User: The target is a bAvd-like domain-containing protein from Oceanospirillales.

Target sequence: MGGSQFILRQKLEDFSFYFFPIIDRFPTREKWALCSQIKNCVYRLMRRCIQVEKSRDKRRFAFEMDVDMELLRYLIRLAHKSRYLNSKRLQTVSQKVGELGRILGGMLRSFGVQP

Starting minibinder: MSKREKFRKKVEKIIDKKMEFIVKKYNKKVDNDEDGDEEIAKLYNKFIQAMINLILALNLGSPNSDKEYIKEVKKALKEFLKLFFKMKKILS

This is the structural model for those sequences.
Amino acid sequence: MGGSQFILRQKLEDFSFYFFPIIDRFPTREKWALCSQIKNCVYRLMRRCIQVEKSRDKRRFAFEMDVDMELLRYLIRLAHKSRYLNSKRLQTVSQKVGELGRILGGMLRSFGVQP
Amino acid sequence: MSKREKFRKKVEKIIDKKMEFIVKKYNKKVDNDEDGDEEIAKLYNKFIQAMINLILALNLGSPNSDKEYIKEVKKALKEFLKLFFKMKKILS
């Protein structure tokens, strides 16, 4: 069944192909700090999509994804405040994260979890 | 605005201010001081991890009372501020 978790996983992969080359250009000091934390967050979201698919405890993993989505938004805002992302790039990234958030929100509602 | 939401916004402002200060100071330091780069980078990584832990604490659900939530966030905030001051000192 092609549920929202399958769509979300695909969109997360697309997001990584868009965003990871951008963050790889951040200052070298961020490679093991901000950059790694952004990548880890996105990879964890992808792993959670698989766990939602395979687990009976779908609500727990979906809630953990909601928390990780908020973390991702904070990390992107920090990158912009640090001047690694200009306003135009921030707008595009935020639109893509918004799309991810809408899919996750639908998934949370289908499981009875308040986004 | 709820007590929890007011507290969350206050902590978020602290995070924003302290992160902005460190990033600006670090940018200036990196241009002029490669000799201390590894030690500063290790501490910065710990500082970023403390920020992550604090953001995660801010965004945990409401499993307990507002008092317990505030207590958990304050614990993460204390560690974040400890590393902030270490970063401030090493970058000075």

Expert: All structures and outcomes here are model-based predictions, untested by experiment.

User: In helix 2, the binder's Tyr44 hydrogen-bonds to target Glu30 and rests against Glu30 and Ala33. Is p.Tyr44Phe worth pursuing for binding?

Expert: No, it is predicted to bind far worse, with no reliable placement on the target. Phenylalanine lacks only the hydroxyl, so the bond to Glu30 is probably an anchor.

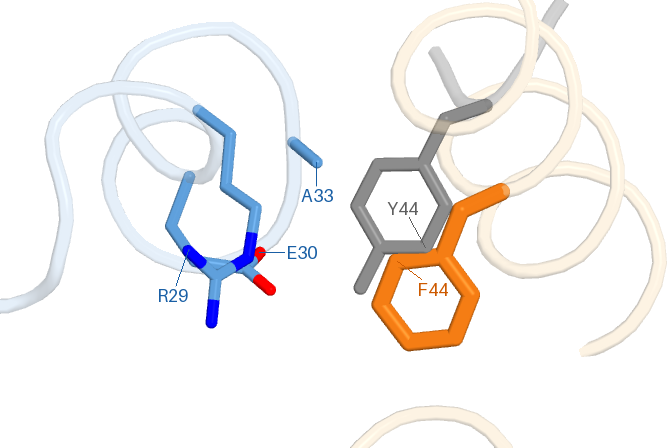
Close-up of p.Tyr44Phe, with the old side chain gray, the new one orange, and target Arg29, Glu30 and Ala33 blue. Each close-up shows one of several predicted models, with close polar atoms joined by dashes; only those that persist from model to model count as bonds in the text.

User: Asn59, further along helix 2, lies against target Glu70. Say what p.Asn59Tyr does to the interaction.

Expert: Nothing notable; the modelled interaction holds. The ring also reaches target Val67, but the extra contact brings no evident benefit, and the starting design remains the incumbent.

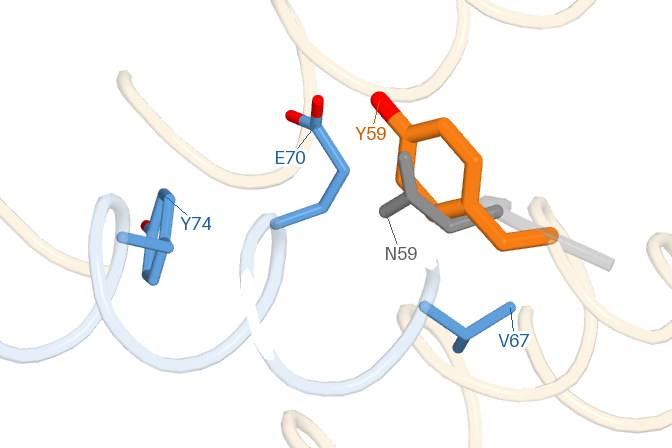
Close-up of p.Asn59Tyr with target Val67, Glu70 and Tyr74.

User: Met51 in helix 2 meets target Leu78. Give me a call on p.Met51Val: keep, cut, or indifferent?

Expert: Cut; predicted binding worsens. Valine loses Leu78 and only grazes target Tyr74. It is probably too short to reach across this hydrophobic patch.

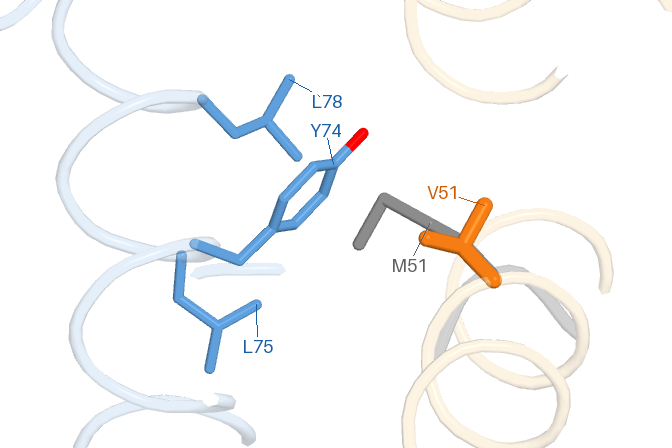
Close-up of p.Met51Val with target Tyr74, Leu75 and Leu78.

User: Ile52 nestles against target Gln37, Leu71 and Leu75, while Leu60, in a loop, brushes target Phe63. Is the binder improved by p.Ile52Lys with p.Leu60Met?

Expert: It appears not; predicted binding is far worse, and no convincing complex emerges. Burying a charge against leucines is the likelier cause, though the mutations are not separated.

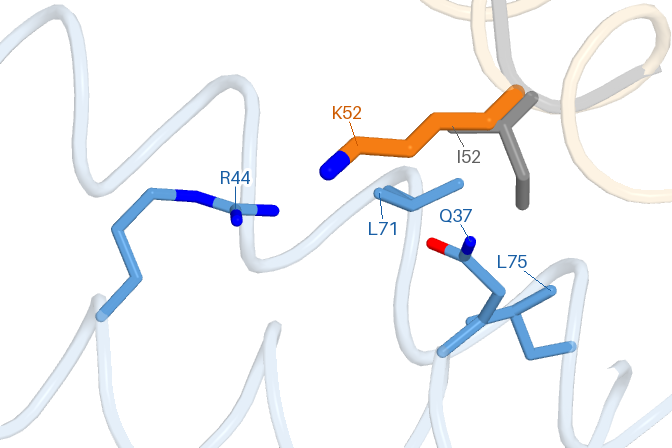
Close-up of p.Ile52Lys, laid onto the earlier design's pose, with target Gln37, Arg44, Leu71 and Leu75.

User: Gln49 in helix 2 hydrogen-bonds to target Gln37. Is the interaction likely to be reinforced by p.Gln49Leu?

Expert: No, likely undermined, by the predictions. Leucine hardly reaches Gln37, and its nonpolar side chain cannot replace the amide's hydrogen bond, which probably explains the decline.

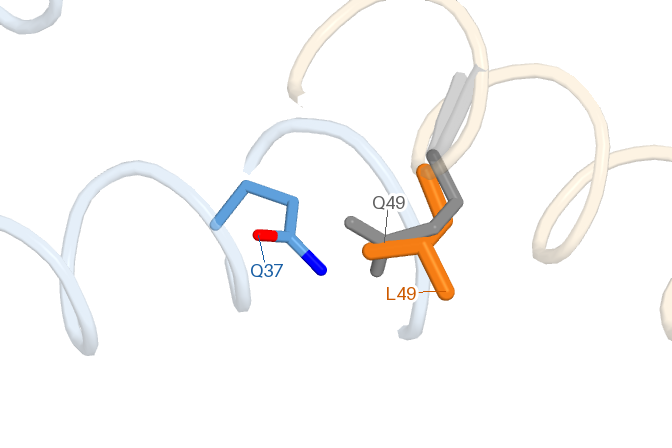
Close-up of p.Gln49Leu with target Gln37.

User: Glu12 in helix 1 touches and hydrogen-bonds to target Tyr74, and Leu60 skims target Phe63. Is p.Glu12Gln with p.Leu60Phe worth pursuing?

Expert: No, the pair is predicted to bind far worse and finds no dependable pose. The bulkier ring might crowd the loop, or the altered partner for Tyr74 might matter; this step cannot distinguish them.

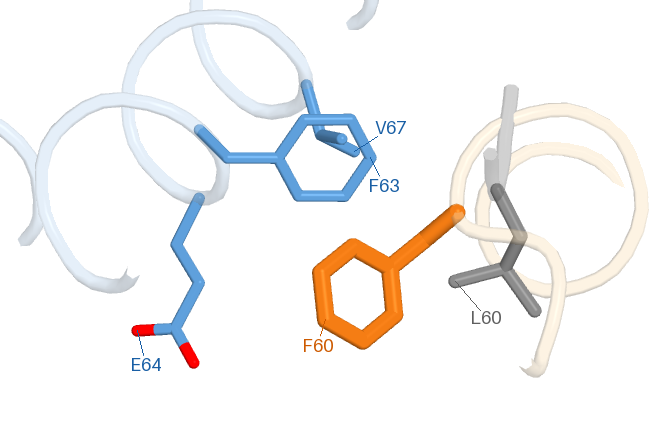
Close-up of p.Leu60Phe with target Phe63, Glu64 and Val67.

User: Glu20 in helix 1 has no lasting target contact, and Asn45 in helix 2 grazes target Trp32 and Ala33. Say what p.Glu20Asp with p.Asn45Ala does.

Expert: It tightens the predicted interaction and becomes the incumbent. Asp20 forms a salt bridge with target Lys81, while Ala45 keeps the light contacts. Binder Asn27 shifts from target Arg29 to Arg83, which also pairs with binder Asp31. The new charge pairs may help, as may alanine's preference for helices, but neither mutation can be credited alone.

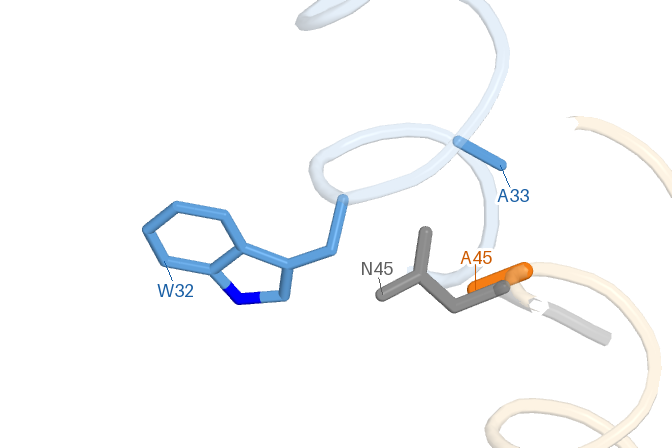
Close-up of p.Asn45Ala with target Trp32 and Ala33.

User: Met51 now rests on target Tyr74 and Leu78, and Leu60 still brushes Phe63. Keep or cut p.Met51Gln with p.Leu60Ile?

Expert: Cut; modelled binding worsens. Gln51 hydrogen-bonds to Tyr74 but gives up Leu78, while Ile60 meets target Val67. Losing hydrophobic contact may outweigh the new bond, although either mutation could be responsible.

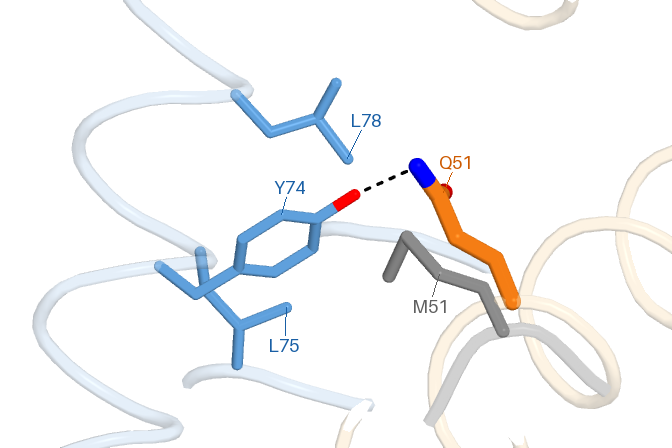
Close-up of p.Met51Gln with target Tyr74, Leu75 and Leu78.

User: Ile55 in helix 2 sits against target Leu71 and Tyr74. Is the binder improved by p.Ile55Val?

Expert: It appears not; predicted binding worsens. Valine keeps both partners, but binder Met51 slips off Leu78. Removing one carbon may loosen the whole hydrophobic cluster.

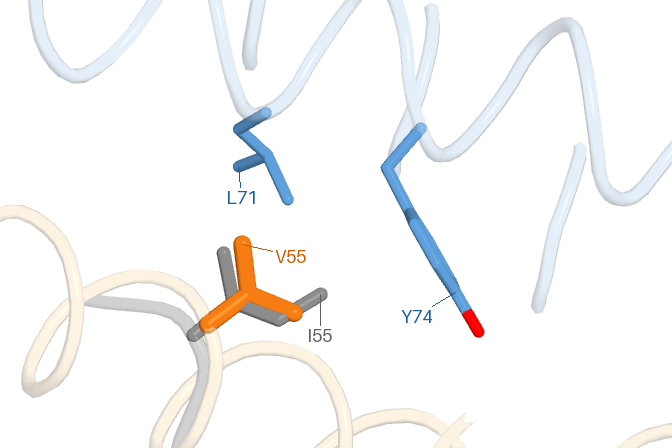
Close-up of p.Ile55Val with target Leu71 and Tyr74.

User: Asn27 in helix 1 leans on target Arg83 and hydrogen-bonds to it through the backbone. Is p.Asn27Gly likely to reinforce the interaction?

Expert: No, the predictions leave it about as is. Glycine only skims target Arg29, and binder Asp31 loses its bridge to Arg83. These contacts seem dispensable in this incumbent, which stays.

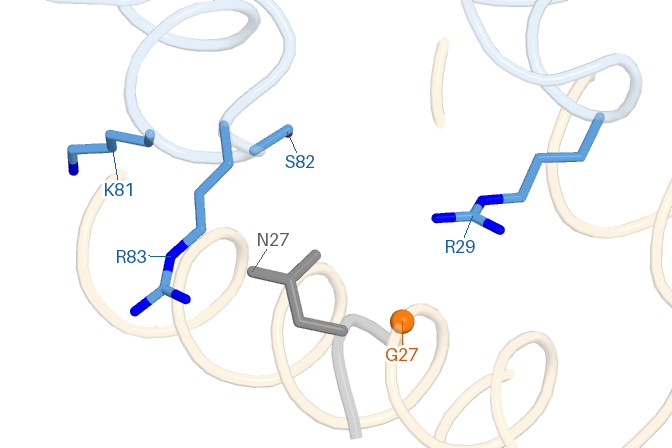
Close-up of p.Asn27Gly with target Arg29, Lys81, Ser82 and Arg83.

User: Asp35, in a loop, forms a salt bridge with target Arg29, and Met51 covers target Tyr74 and Leu78. Is p.Asp35Glu with p.Met51Arg worth pursuing?

Expert: No, predicted binding is far worse, with no trustworthy docked arrangement. Glutamate preserves the charge at 35, so arginine in the hydrophobic patch is the stronger suspect, though it is not isolated.

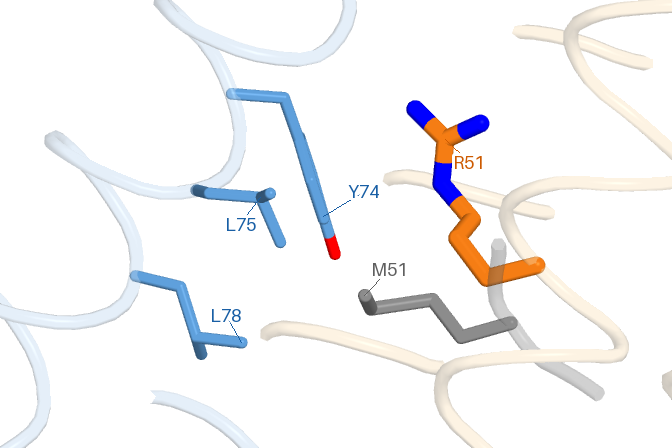
Close-up of p.Met51Arg with target Tyr74, Leu75 and Leu78.

User: Val30 in helix 1 lightly touches target Arg29. Say what p.Val30Ser does together with p.Met51Lys, at that same Tyr74 and Leu78 contact.

Expert: It greatly loosens the modelled interaction. Ser30 has no stable contact, Lys51 only brushes Tyr74 and Leu78, and binder Ile15 leaves Tyr74. This fits a need for a long nonpolar residue at 51, though serine may contribute.

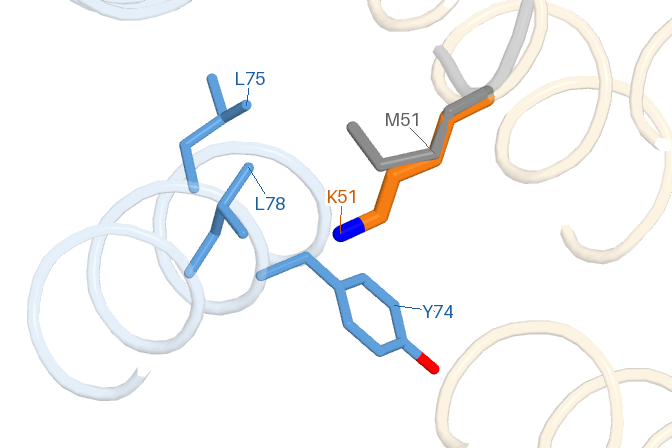
Close-up of p.Met51Lys with target Tyr74, Leu75 and Leu78.

User: Asp16 and Asp20 in helix 1 form salt bridges with target Arg77 and Lys81, respectively. What is the call on p.Asp16Glu with p.Asp20Tyr?

Expert: Cut; predicted binding worsens. Both bridges give way to glancing contacts. Tyrosine has no charge to offer Lys81, and glutamate may be too long for the spacing, but their shares are unresolved.

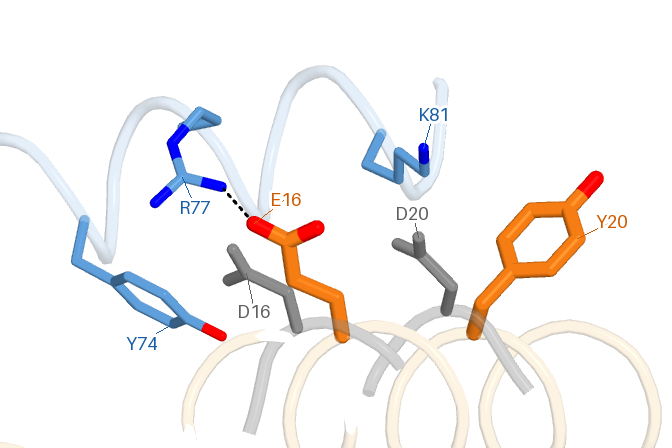
Close-up of p.Asp16Glu and p.Asp20Tyr with target Tyr74, Arg77 and Lys81.

User: Back to Asn27, which lies against target Arg83. Is the binder improved by p.Asn27Gln?

Expert: It appears not; predicted binding hardly changes. Gln27 just grazes target Arg29. Binder Asp31 and Asp35 lose their salt bridges while Asp16 gains one with target Lys81, perhaps partly compensating. The incumbent stands.

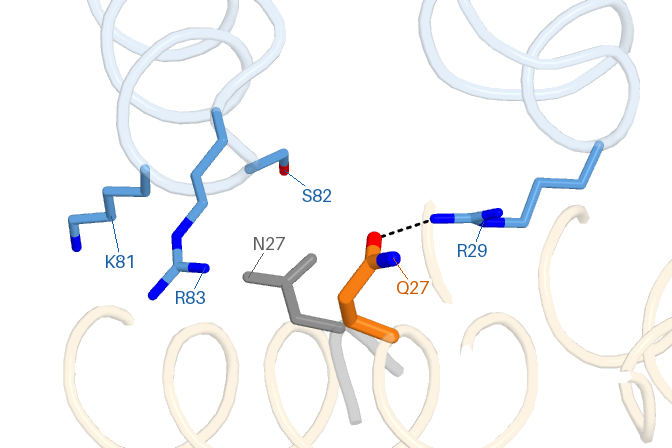
Close-up of p.Asn27Gln with target Arg29, Lys81, Ser82 and Arg83.

User: Asp66 in helix 3 has no regular target contact. Is the interaction likely to be reinforced by p.Asp66Glu together with p.Asn27Gln at the Arg83 contact?

Expert: No, it is expected to stay much the same, so neither is kept. Glu66 also stays clear of the target. The Asp31 and Asp35 bridges vanish again, without the Lys81 gain, suggesting they matter little here.

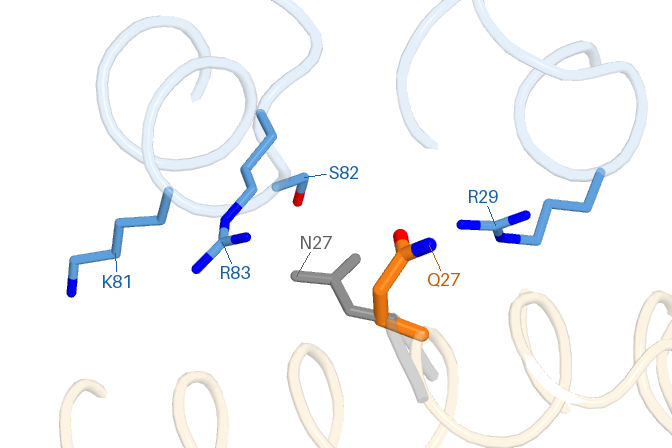
Close-up of p.Asn27Gln with target Arg29, Lys81, Ser82 and Arg83.

User: Ile52 contacts target Gln37, Leu71 and Leu75, and Asn59 now touches target Val67. Is p.Ile52Leu with p.Asn59Tyr worth pursuing?

Expert: No, it is predicted to bind worse. Both positions keep their partners, though binder Asp16 loses target Arg77. Since p.Asn59Tyr was neutral in the starting design, leucine's different branching is a plausible but unconfirmed cause.

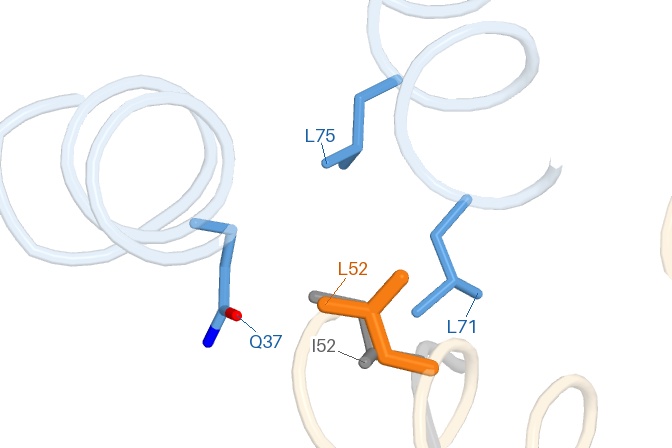
Close-up of p.Ile52Leu with target Gln37, Leu71 and Leu75.

User: In the incumbent, Glu12 no longer holds a steady target contact. Say what p.Glu12Gln does alone.

Expert: It greatly tightens the predicted interaction, making a new incumbent. Gln12 brushes target Tyr74, binder Leu60 settles on target Val67, and binder Asp16 loses its bridge to Arg77. These contacts hardly explain so large a gain; shedding an unpaired charge near the interface may help. It also points to Phe60 as the problem in the earlier pair, although the background differed.

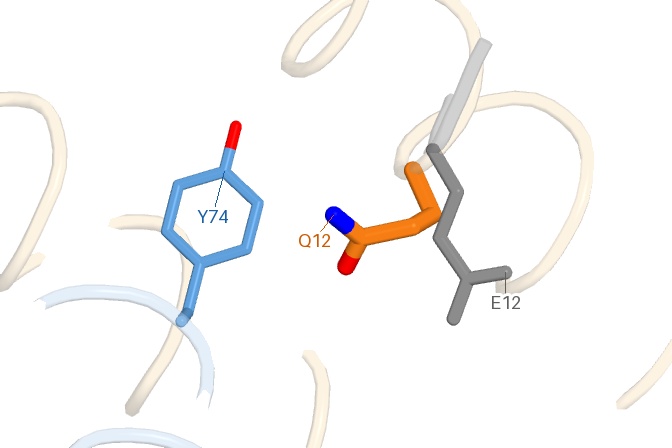
Close-up of p.Glu12Gln with target Tyr74.

User: Gln49 still hydrogen-bonds to target Gln37. Keep, cut, or indifferent on p.Gln49Val?

Expert: Cut; computed binding worsens. Like leucine, valine makes only faint contact and no hydrogen bond, which again suggests that Gln37 needs a polar partner.

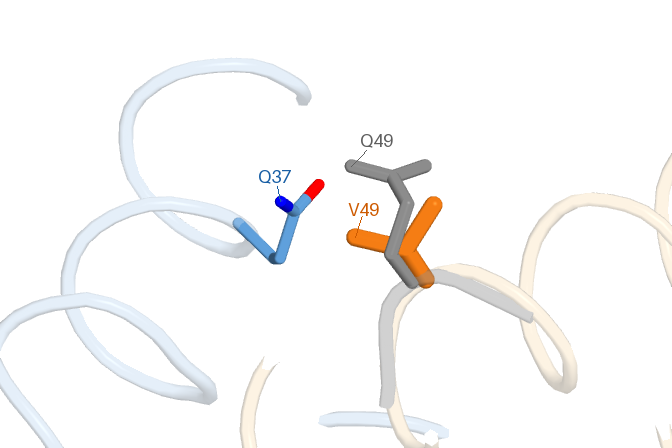
Close-up of p.Gln49Val with target Gln37.

User: Asn27 now hydrogen-bonds to the backbone of target Lys81, besides its contacts with Arg83. Is this incumbent improved by p.Asn27Gln?

Expert: It appears not; predicted binding worsens. Gln27 still touches Arg83 but loses the hydrogen bonds, while binder Val23 leaves Lys81 and Asp31 loses its bridge. The mutation was neutral before, so the shorter amide probably matters once it can reach the Lys81 backbone.

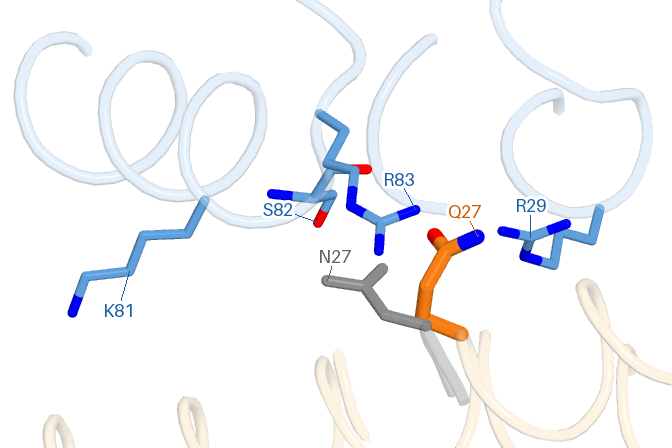
Close-up of p.Asn27Gln with target Arg29, Lys81, Ser82 and Arg83.

User: Which design comes out best overall?

Expert: The one carrying p.Glu12Gln, p.Glu20Asp and p.Asn45Ala, which is predicted to bind far better than the start, with a confidently modelled interface.

Final sequence: MSKREKFRKKVQKIIDKKMDFIVKKYNKKVDNDEDGDEEIAKLYAKFIQAMINLILALNLGSPNSDKEYIKEVKKALKEFLKLFFKMKKILS

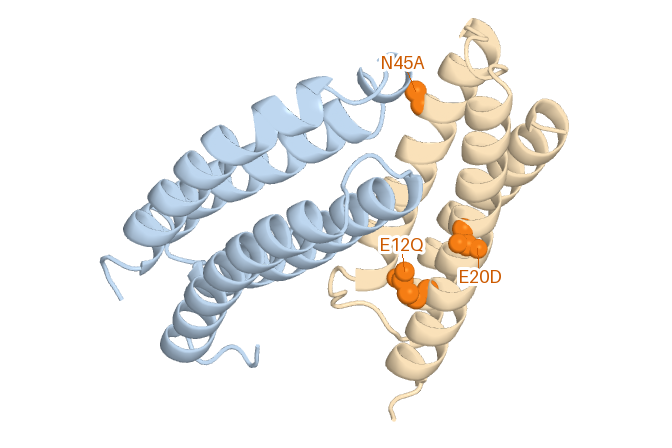
The whole final complex, with the target pale blue, the binder pale orange and side chains that differ from the start as orange spheres.

User: What does this target want from a binder?

Expert: The predictions favor a close hydrophobic fit against target Leu71, Tyr74, Leu75 and Leu78. Binder helix 2 supplies a long, nonpolar Met51 and isoleucines at 52 and 55, supported by Ile15 and Met19 from helix 1.

Around that core, they favor specific hydrogen bonds: binder Tyr44 to target Glu30, Gln49 to target Gln37 and, in the final design, Asn27 to the target's Lys81 backbone. Neutral glutamine is preferred at binder position 12. Asp20 and Ala45 are favored as a pair, although the Asp20 salt bridge does not persist in the final model, and salt bridges generally seem less decisive than the core.

The predictions argue against shortening 51 or 55, dropping the hydroxyl at 44, and making 49 nonpolar. Less certainly, because these came in pairs, they disfavor polar or charged residues at 51, lysine or leucine at 52, and phenylalanine at 60.